Fitting a nanobody to a bacterial pleckstrin homology domain

How can a binder grip a surface of beta strands where lysines and arginines lie among tyrosines and valines? Charged groups are costly to strip of water, nonpolar groups favor being covered, and backbone groups accept partners only at suitable angles. This is the problem posed by our target, a pleckstrin homology domain-containing protein from Bacillales bacteria.

Target sequence: MNWIAVQPYYKINRVVDGIEQRTEEQRRKMYLYEDRIVTKYRVFPLGQVFDLSYRTIGGEGGFLYLHTQQGVYSYTVKEDPRTFIEAFKQL

Starting nanobody: QVQLVESGGGLVQPGGSLRLSCAASGFTNVFNYLDAVGWFRQAPGQGLEAVAAIDTNTGITYYADSVKGRFTISRDNSKNTLYLQMNSLRAEDTAVYYCAAAYEFGWGGGSGYDYWGQGTLVTVSS

Here is the predicted structure of the unmutated complex.
Amino acid sequence: MNWIAVQPYYKINRVVDGIEQRTEEQRRKMYLYEDRIVTKYRVFPLGQVFDLSYRTIGGEGGFLYLHTQQGVYSYTVKEDPRTFIEAFKQL
Amino acid sequence: QVQLVESGGGLVQPGGSLRLSCAASGFTNVFNYLDAVGWFRQAPGQGLEAVAAIDTNTGITYYADSVKGRFTISRDNSKNTLYLQMNSLRAEDTAVYYCAAAYEFGWGGGSGYDYWGQGTLVTVSS
């Protein structure tokens, strides 16, 4: 079963070690199939996904929101999610 | 393995205050490592209701409309502890309160949360 679109998203950990602060990032992928969206930890049947939206921060990164029957899920993105959102909307 | 234990529930009069605590164990900085941490409640004969949550990636807090201005969620990562300060309590706040955490943030429904405590009872009554 082939995915239709893919969107990278990130988990950002802020690590404090004494007076030092650093950011650690984990890159993850979100996959769109005909019937579902699959993340590292979740499967969202498309019948339960009402909409996808995006809010940019500073023009480079932002937040991708999945509006679902179970609530609103937020994902930190760096790559523009508009292609992923448009693929979702054409289903 | 993440484990969550709630405490601080009890009997309080209307208008009173309580502070709930949720101790996390399993590894250091559990409440900063997971993307979502929050409080849910279930009143007798009712479904589960999201009360408050923190998106740990953004630091943004969320509250149910019924508790806005009265309840405050906070955390102390050095103690692996999540808090719910409940002020101006009403009879309708009577419920079992659950601490919960998840790998990916969500607001609204409880079925998206991965880890749950056993609950602590809050009774608001004369």

Every structure here, like every gain, loss or unchanged result, is computed rather than measured. Numbering is sequential along each chain and follows no antibody scheme. Mutations are always in the binder, whose binding loops are CDR1, CDR2 and CDR3. Each mutant is made from and compared with the template, the best design so far.

What happens with N29S and Y103E? Asn29 in CDR1 has no lasting target contact, while Tyr103 in CDR3 rests against target Tyr41.

Prediction: The mutant underperforms in silico and has no reliable placement on the target. Glutamate may be a poor partner for the tyrosine ring, though either mutation could be responsible.

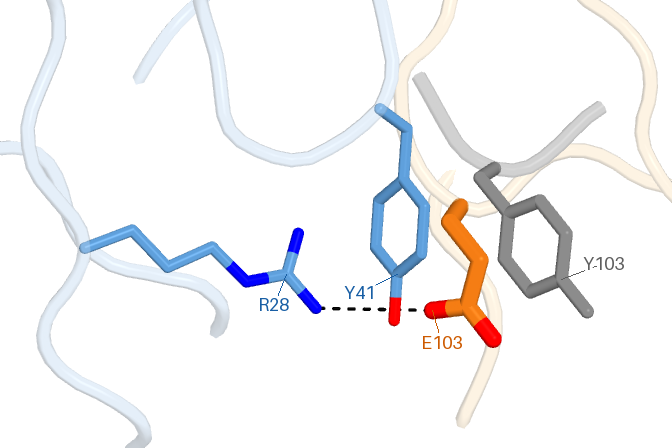
Y103E near target Arg28 and Tyr41, with the old side chain gray, the new one orange and target residues blue. Throughout, dashed lines are the polar contacts of just the one model drawn; some don't hold up in repeat predictions, and the text doesn't count them.

How do N32D, G106F and W107F fare together? Asn32 in CDR1 grazes target Lys11, Asn13 and Arg14. In CDR3, Gly106 brushes target Val72 and Tyr73, and Trp107 pairs its backbone with that of Val72.

Prediction: A predicted loss, with no dependable complex to inspect. Replacing flexible glycine with a bulky ring may distort CDR3, but the mutations cannot be judged separately.

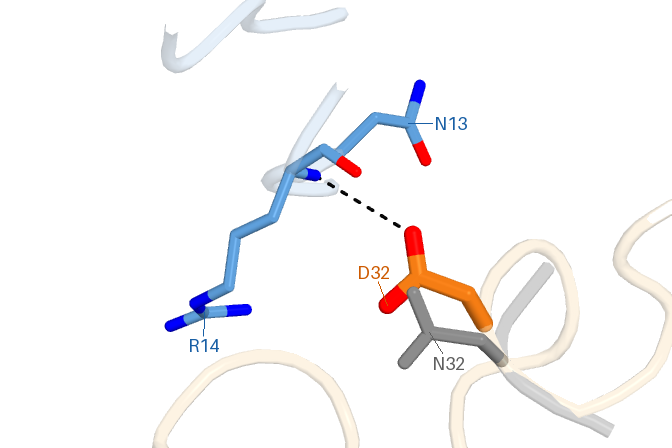
N32D beside target Asn13 and Arg14.

What follows from L34F and T58I? Leu34 in CDR1 lightly touches target Lys11, and Thr58 in CDR2 lies against target Phe63.

Prediction: This mutant is predicted to bind better and becomes the template. The Phe34 backbone hydrogen-bonds to target Lys11, and Ile58 keeps the Phe63 contact. Phenylalanine may position CDR1 more favorably, or nonpolar isoleucine may suit the target's ring better.

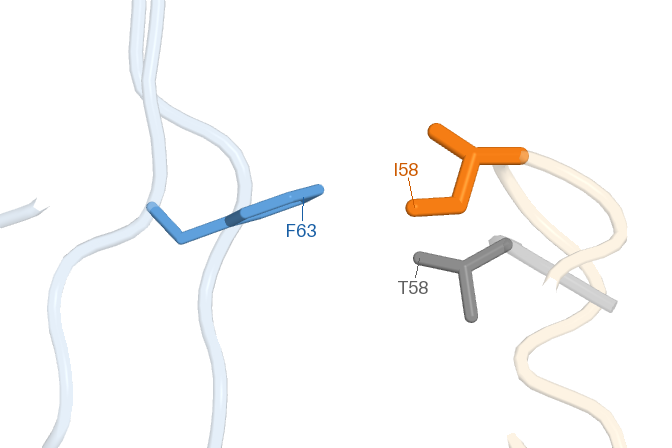
T58I beside target Phe63.

What do F34Q, E104L and F105M do? Phe34 makes the backbone bond to target Lys11. In CDR3, Glu104 hydrogen-bonds to target Tyr9, Thr39 and Tyr75, lies against Tyr41 and forms a salt bridge with Arg42, while Phe105 pairs backbones with target Ser74.

Prediction: They are predicted to impair binding severely, and no trustworthy arrangement emerges. Leucine cannot replace glutamate's charge or side-chain hydrogen bonds, a likely cause that this combination does not isolate.

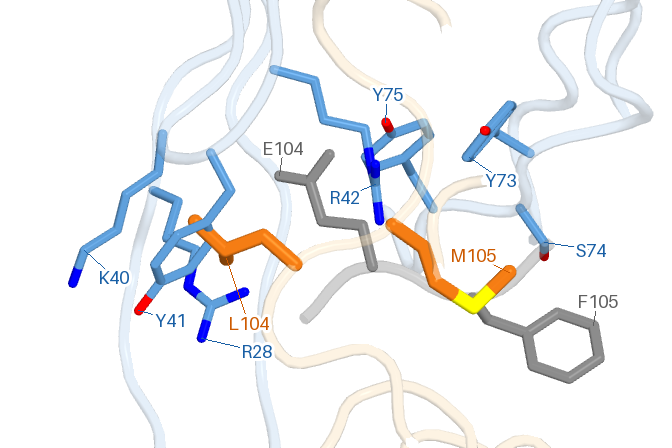
E104L and F105M laid onto the template's pose, near target Tyr41, Arg42, Ser74 and Tyr75.

What if F34Q comes with W107N and S111F instead? The backbones of Phe34 and Trp107 bond to target Lys11 and Val72 respectively, and Ser111 in CDR3 sits against target Gln70.

Prediction: A large predicted loss, with the new contacts uncertain. Phenylalanine may be too bulky at 111, or polar glutamine at 34 may unsettle CDR1 in both mutants that carry it.

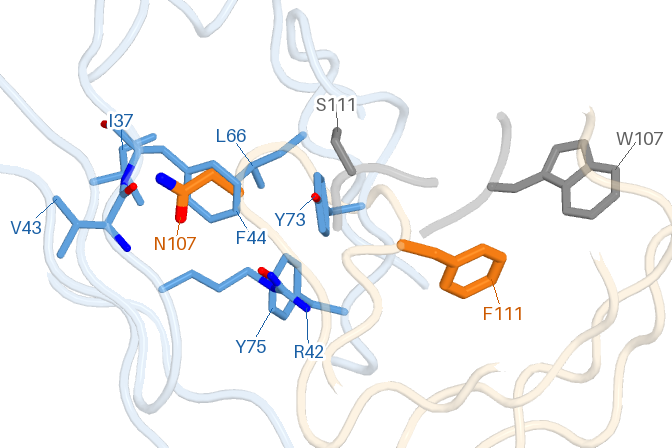
W107N and S111F laid onto the template's pose, near target Arg42, Phe44, Tyr73 and Tyr75.

How does the template respond to F34Y, F105Y and S111T? Phe34 and Phe105 bond through their backbones to target Lys11 and Ser74 respectively, and Ser111 touches target Gln70.

Prediction: The mutant is predicted to bind worse and cannot be placed with confidence. The additions are only hydroxyl and methyl groups, and the known contacts do not explain the loss.

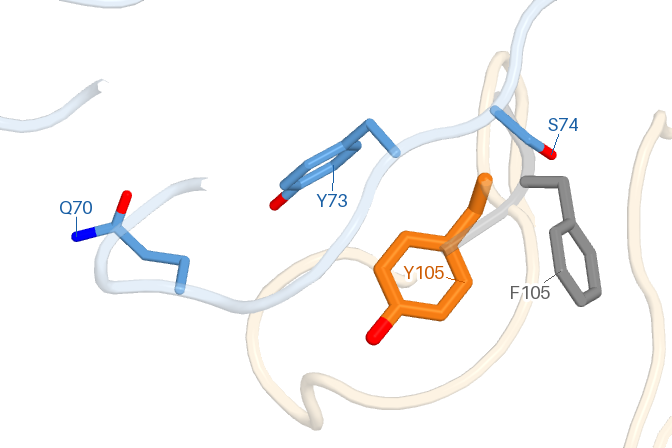
F105Y near target Gln70, Tyr73 and Ser74.

What comes of Y33D, T56M and Y103M? Tyr33 in CDR1 grazes target Lys11, Thr56 in CDR2 hydrogen-bonds to that lysine, and Tyr103 leans on target Tyr41.

Prediction: A large predicted gain makes this the template. Asp33 forms salt bridges with target Arg28 and Lys40, hydrogen-bonds to Gln26 and Tyr41, and nestles against Tyr41. Met103 keeps the Tyr41 contact, while Met56 only brushes target Lys11, Asn13 and Arg14. The binder shifts, losing its Asp35 salt bridge to target Arg28 and the bonds from its Asn32 and Asn57 to the target backbone at Arg14 and Ile12. A compact carboxylate among positive charges plausibly outweighs these losses, although Y33D is not tested alone.

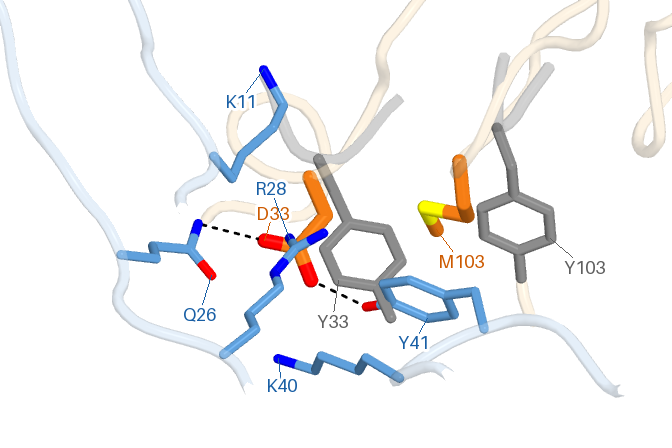
Y33D and Y103M near target Gln26, Arg28, Lys40 and Tyr41, with the earlier binder laid onto the mutant's pose.

What happens when D33Y, F34L and M103Y restore the starting residues? Asp33 engages target Gln26, Arg28, Lys40 and Tyr41, the Phe34 backbone bonds to target Lys11, and Met103 touches target Tyr41.

Prediction: The mutant underperforms greatly in silico, with no reliable pose. It retains Met56 and Ile58, which suggests that these cannot sustain the earlier gains by themselves.

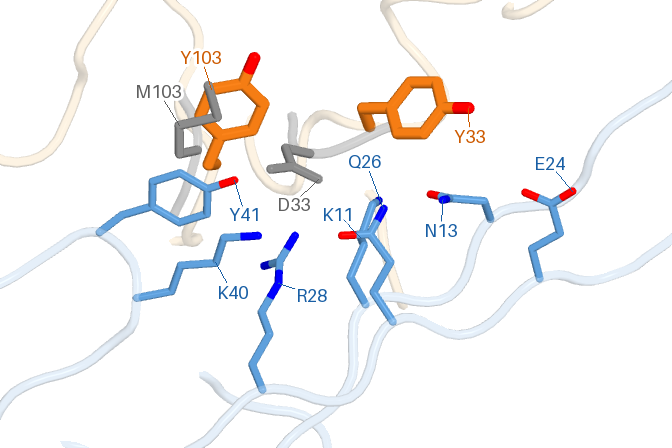
D33Y and M103Y near target Lys11, Gln26, Arg28, Lys40 and Tyr41.

What is the effect of W107I and D114Q in CDR3? Trp107 pairs backbones with target Val72, and Asp114 forms a salt bridge with target Arg42.

Prediction: The pair is predicted to impair binding greatly. Ile107 keeps the backbone bond, while Gln114 rests on target Arg42 and bonds to the Tyr41 backbone. Some contacts appear elsewhere, but binder Phe34 loses its bond to Lys11, and binder Glu104 its bond to the Tyr41 backbone. Removing the charge at 114 is a plausible cause.

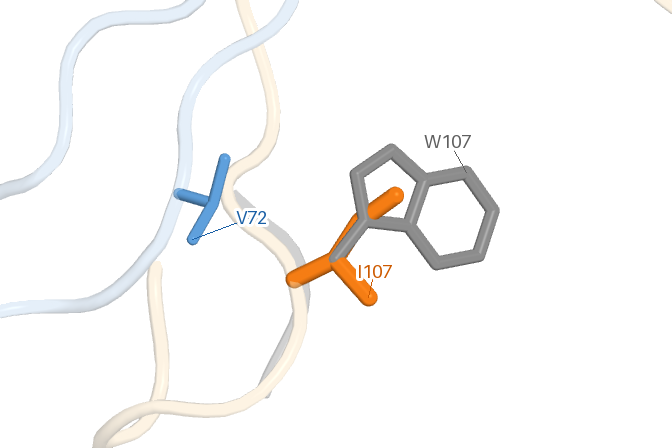
W107I beside target Val72.

What does M103E do alone? Met103 lies against target Tyr41.

Prediction: This single mutation brings a large predicted loss and leaves the binder's position uncertain. Although target Arg42 is nearby, the spot appears to favor nonpolar contact with the ring over a carboxylate that must shed water.

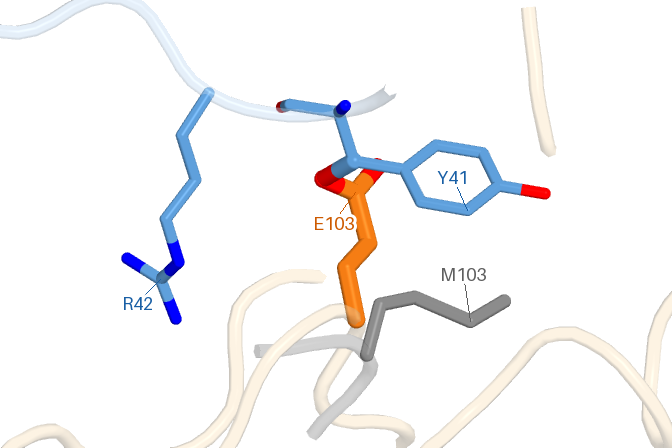
M103E near target Tyr41 and Arg42.

How do F27L, D33L and N57Y fare? Phe27 in CDR1 grazes target Tyr41, Asp33 bridges target Arg28 and Lys40, and Asn57 in CDR2 hydrogen-bonds to target Lys11.

Prediction: The mutant is predicted to bind far worse, and its contacts cannot be trusted. Leucine cannot make the aspartate's salt bridges, and tyrosine may crowd the space at 57.

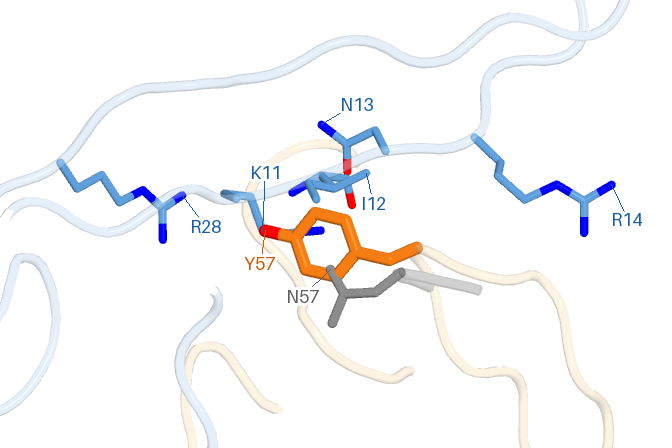
N57Y laid onto the template's pose, near target Lys11, Ile12 and Arg14.

What about D35N? Asp35 in CDR1 forms a salt bridge with target Lys11.

Prediction: A large predicted loss follows, with no convincing complex. Asparagine is nearly the same size as aspartate but neutral, which points to negative charge as the useful feature here.

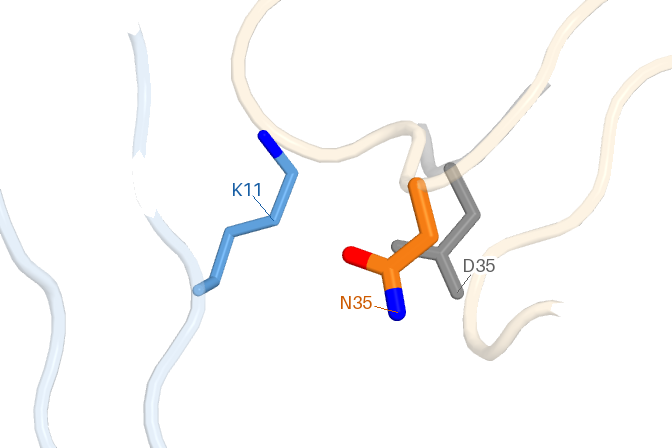
D35N beside target Lys11.

What results from D35K, G109N and D114W? Asp35 and Asp114 form salt bridges with target Lys11 and Arg42 respectively, while Gly109 in CDR3 skims target Gln70 and Gly71.

Prediction: Together they are predicted to impair binding severely, leaving the pose unresolved. Both acids are gone, and Lys35 may repel target Lys11, though each mutation's share is unknown.

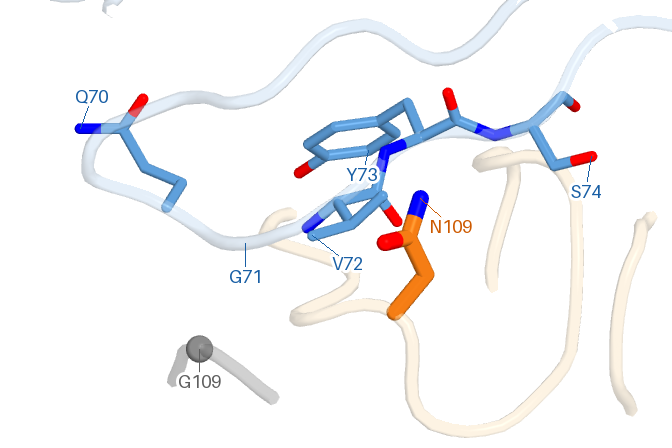
G109N laid onto the template's pose, near target Gln70, Gly71 and Val72.

How do N57W and M103I compare with the template? Asn57 hydrogen-bonds to target Lys11, and Met103 touches target Tyr41.

Prediction: The mutant underperforms by a wide margin in silico and lacks a dependable placement. Tryptophan may be too large at 57, as suspected for tyrosine, or branched isoleucine may fit less readily than flexible methionine.

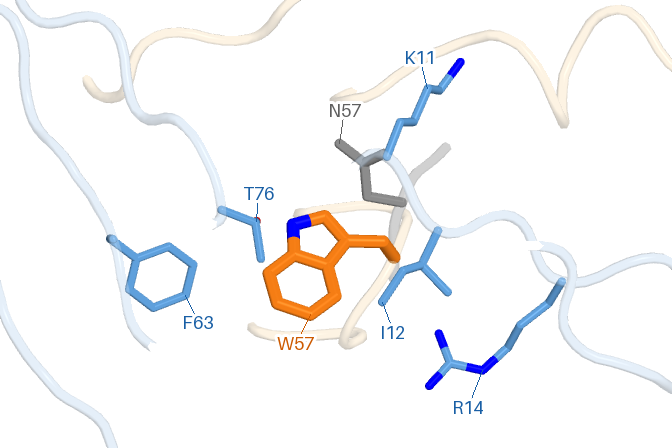
N57W near target Lys11, Ile12, Arg14 and Phe63.

What does D55N change? Asp55 in CDR2 makes no persistent contact with the target.

Prediction: The mutant outperforms the template in silico and replaces it. Asn55 also has no lasting target contact, but binder Asn77, in the framework, now rests against target Val16. The effect may be indirect, since contacts at 55 do not explain it.

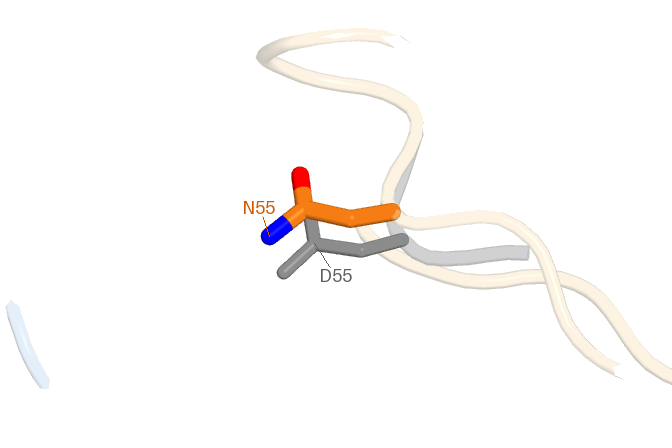
D55N, with no target residue close enough to be drawn.

What happens with N32D, I58V and M103E? The Asn32 backbone now bonds to target Asn13, Ile58 grazes target Arg14, and Met103 lies on target Tyr41.

Prediction: A large predicted loss. Asp32 only brushes the target, Val58 has no stable contact, and Glu103 still touches Tyr41. The binder shifts, and its Asp33 loses hold of target Lys40 and Tyr41. Since M103E is damaging alone, it may account for much of this.

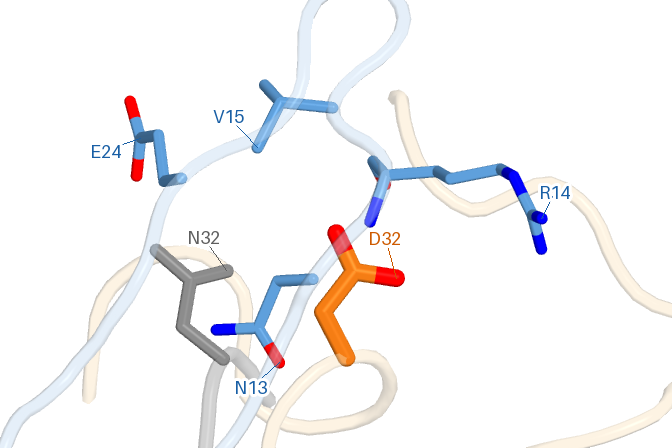
N32D near target Asn13, Arg14, Val15 and Glu24.

What follows from D35E and W107K? Asp35 has its salt bridge with target Lys11, and Trp107 its backbone pairing with target Val72.

Prediction: Predicted binding is essentially unchanged, and the template stays. Lys107 keeps the backbone bond, which needs no particular side chain. Glu35 only grazes target Lys11 and Ser74, so nearby negative charge may matter more than an exact salt bridge, unless the mutations offset each other.

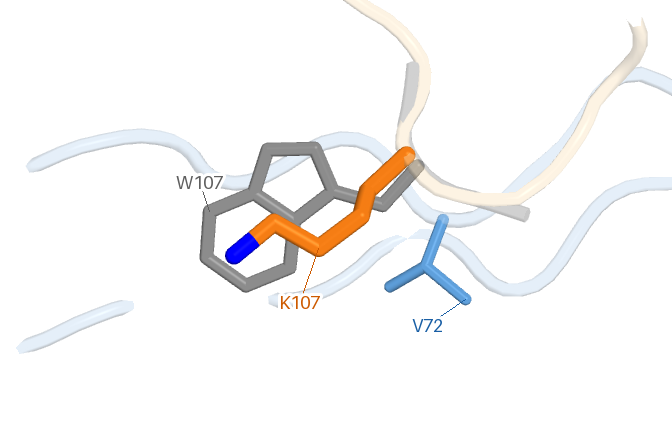
W107K beside target Val72.

How do M56G and W107F fare? Met56 now pairs backbones with target Arg14, as Trp107 does with target Val72.

Prediction: The mutant is predicted to bind far worse. Phe107 keeps its bond, but Gly56 merely brushes target Ile12, and binder Asn57 loses its contacts with target Lys11, Ile12 and Arg14. Glycine may make CDR2 too flexible, though W107F could contribute.

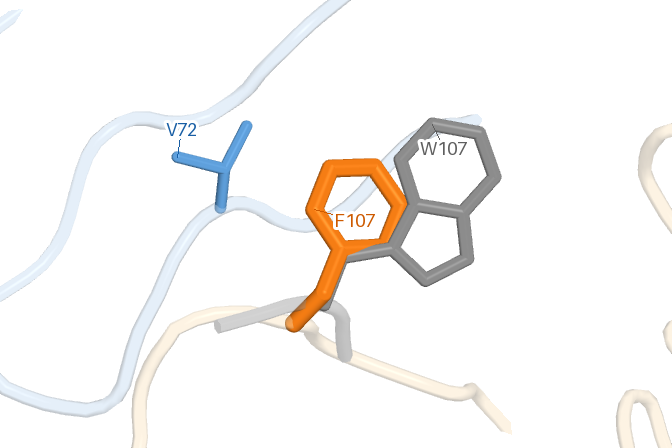
W107F beside target Val72.

The best design is the template reached with D55N, carrying Y33D, L34F, D55N, T56M, T58I and Y103M. It is predicted to bind far better than the starting nanobody, and its interface is modelled with confidence.

Final sequence: QVQLVESGGGLVQPGGSLRLSCAASGFTNVFNDFDAVGWFRQAPGQGLEAVAAINMNIGITYYADSVKGRFTISRDNSKNTLYLQMNSLRAEDTAVYYCAAAMEFGWGGGSGYDYWGQGTLVTVSS

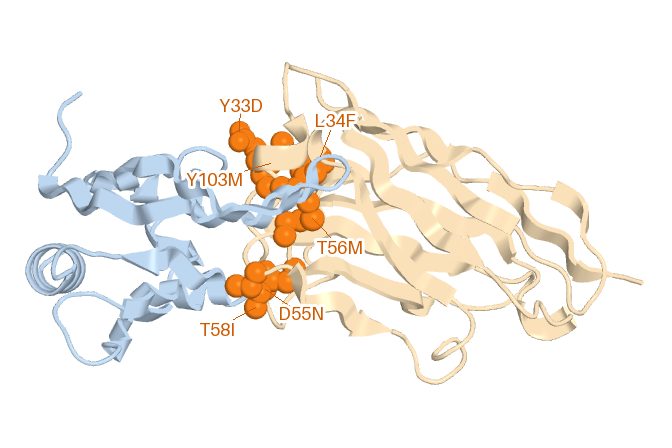
The whole final complex, with the target pale blue, the binder pale orange and side chains that differ from the start as orange spheres.

What does this target want from a binder? The predictions favor acids placed beside its positive charges: binder Asp33 at target Arg28 and Lys40, an acid at binder position 35 near Lys11, and binder Glu104 and Asp114 at Arg42. Glu104 also bonds to the hydroxyls of target Tyr9, Thr39 and Tyr75. Of these positions, only 35 is tested alone. At binder position 103, the predictions favor an uncharged side chain such as methionine against target Tyr41.

They also favor loops that hold their backbones against the target's strands, with binder Asn32 and Phe34 meeting target Asn13 and Lys11, binder Met56 and Asn57 meeting Arg14, and binder position 107 meeting Val72. Neutral asparagine is preferred to aspartate at binder position 55, and the framework from Arg75 to Ser78 extends the interface along target Arg14 to Asp17.

The clearest things to avoid are glutamate at binder position 103 and loss of the negative charge at 35. Less directly, the combined mutations argue against removing the other interface acids, placing glycine at 56 or putting a large ring at 57.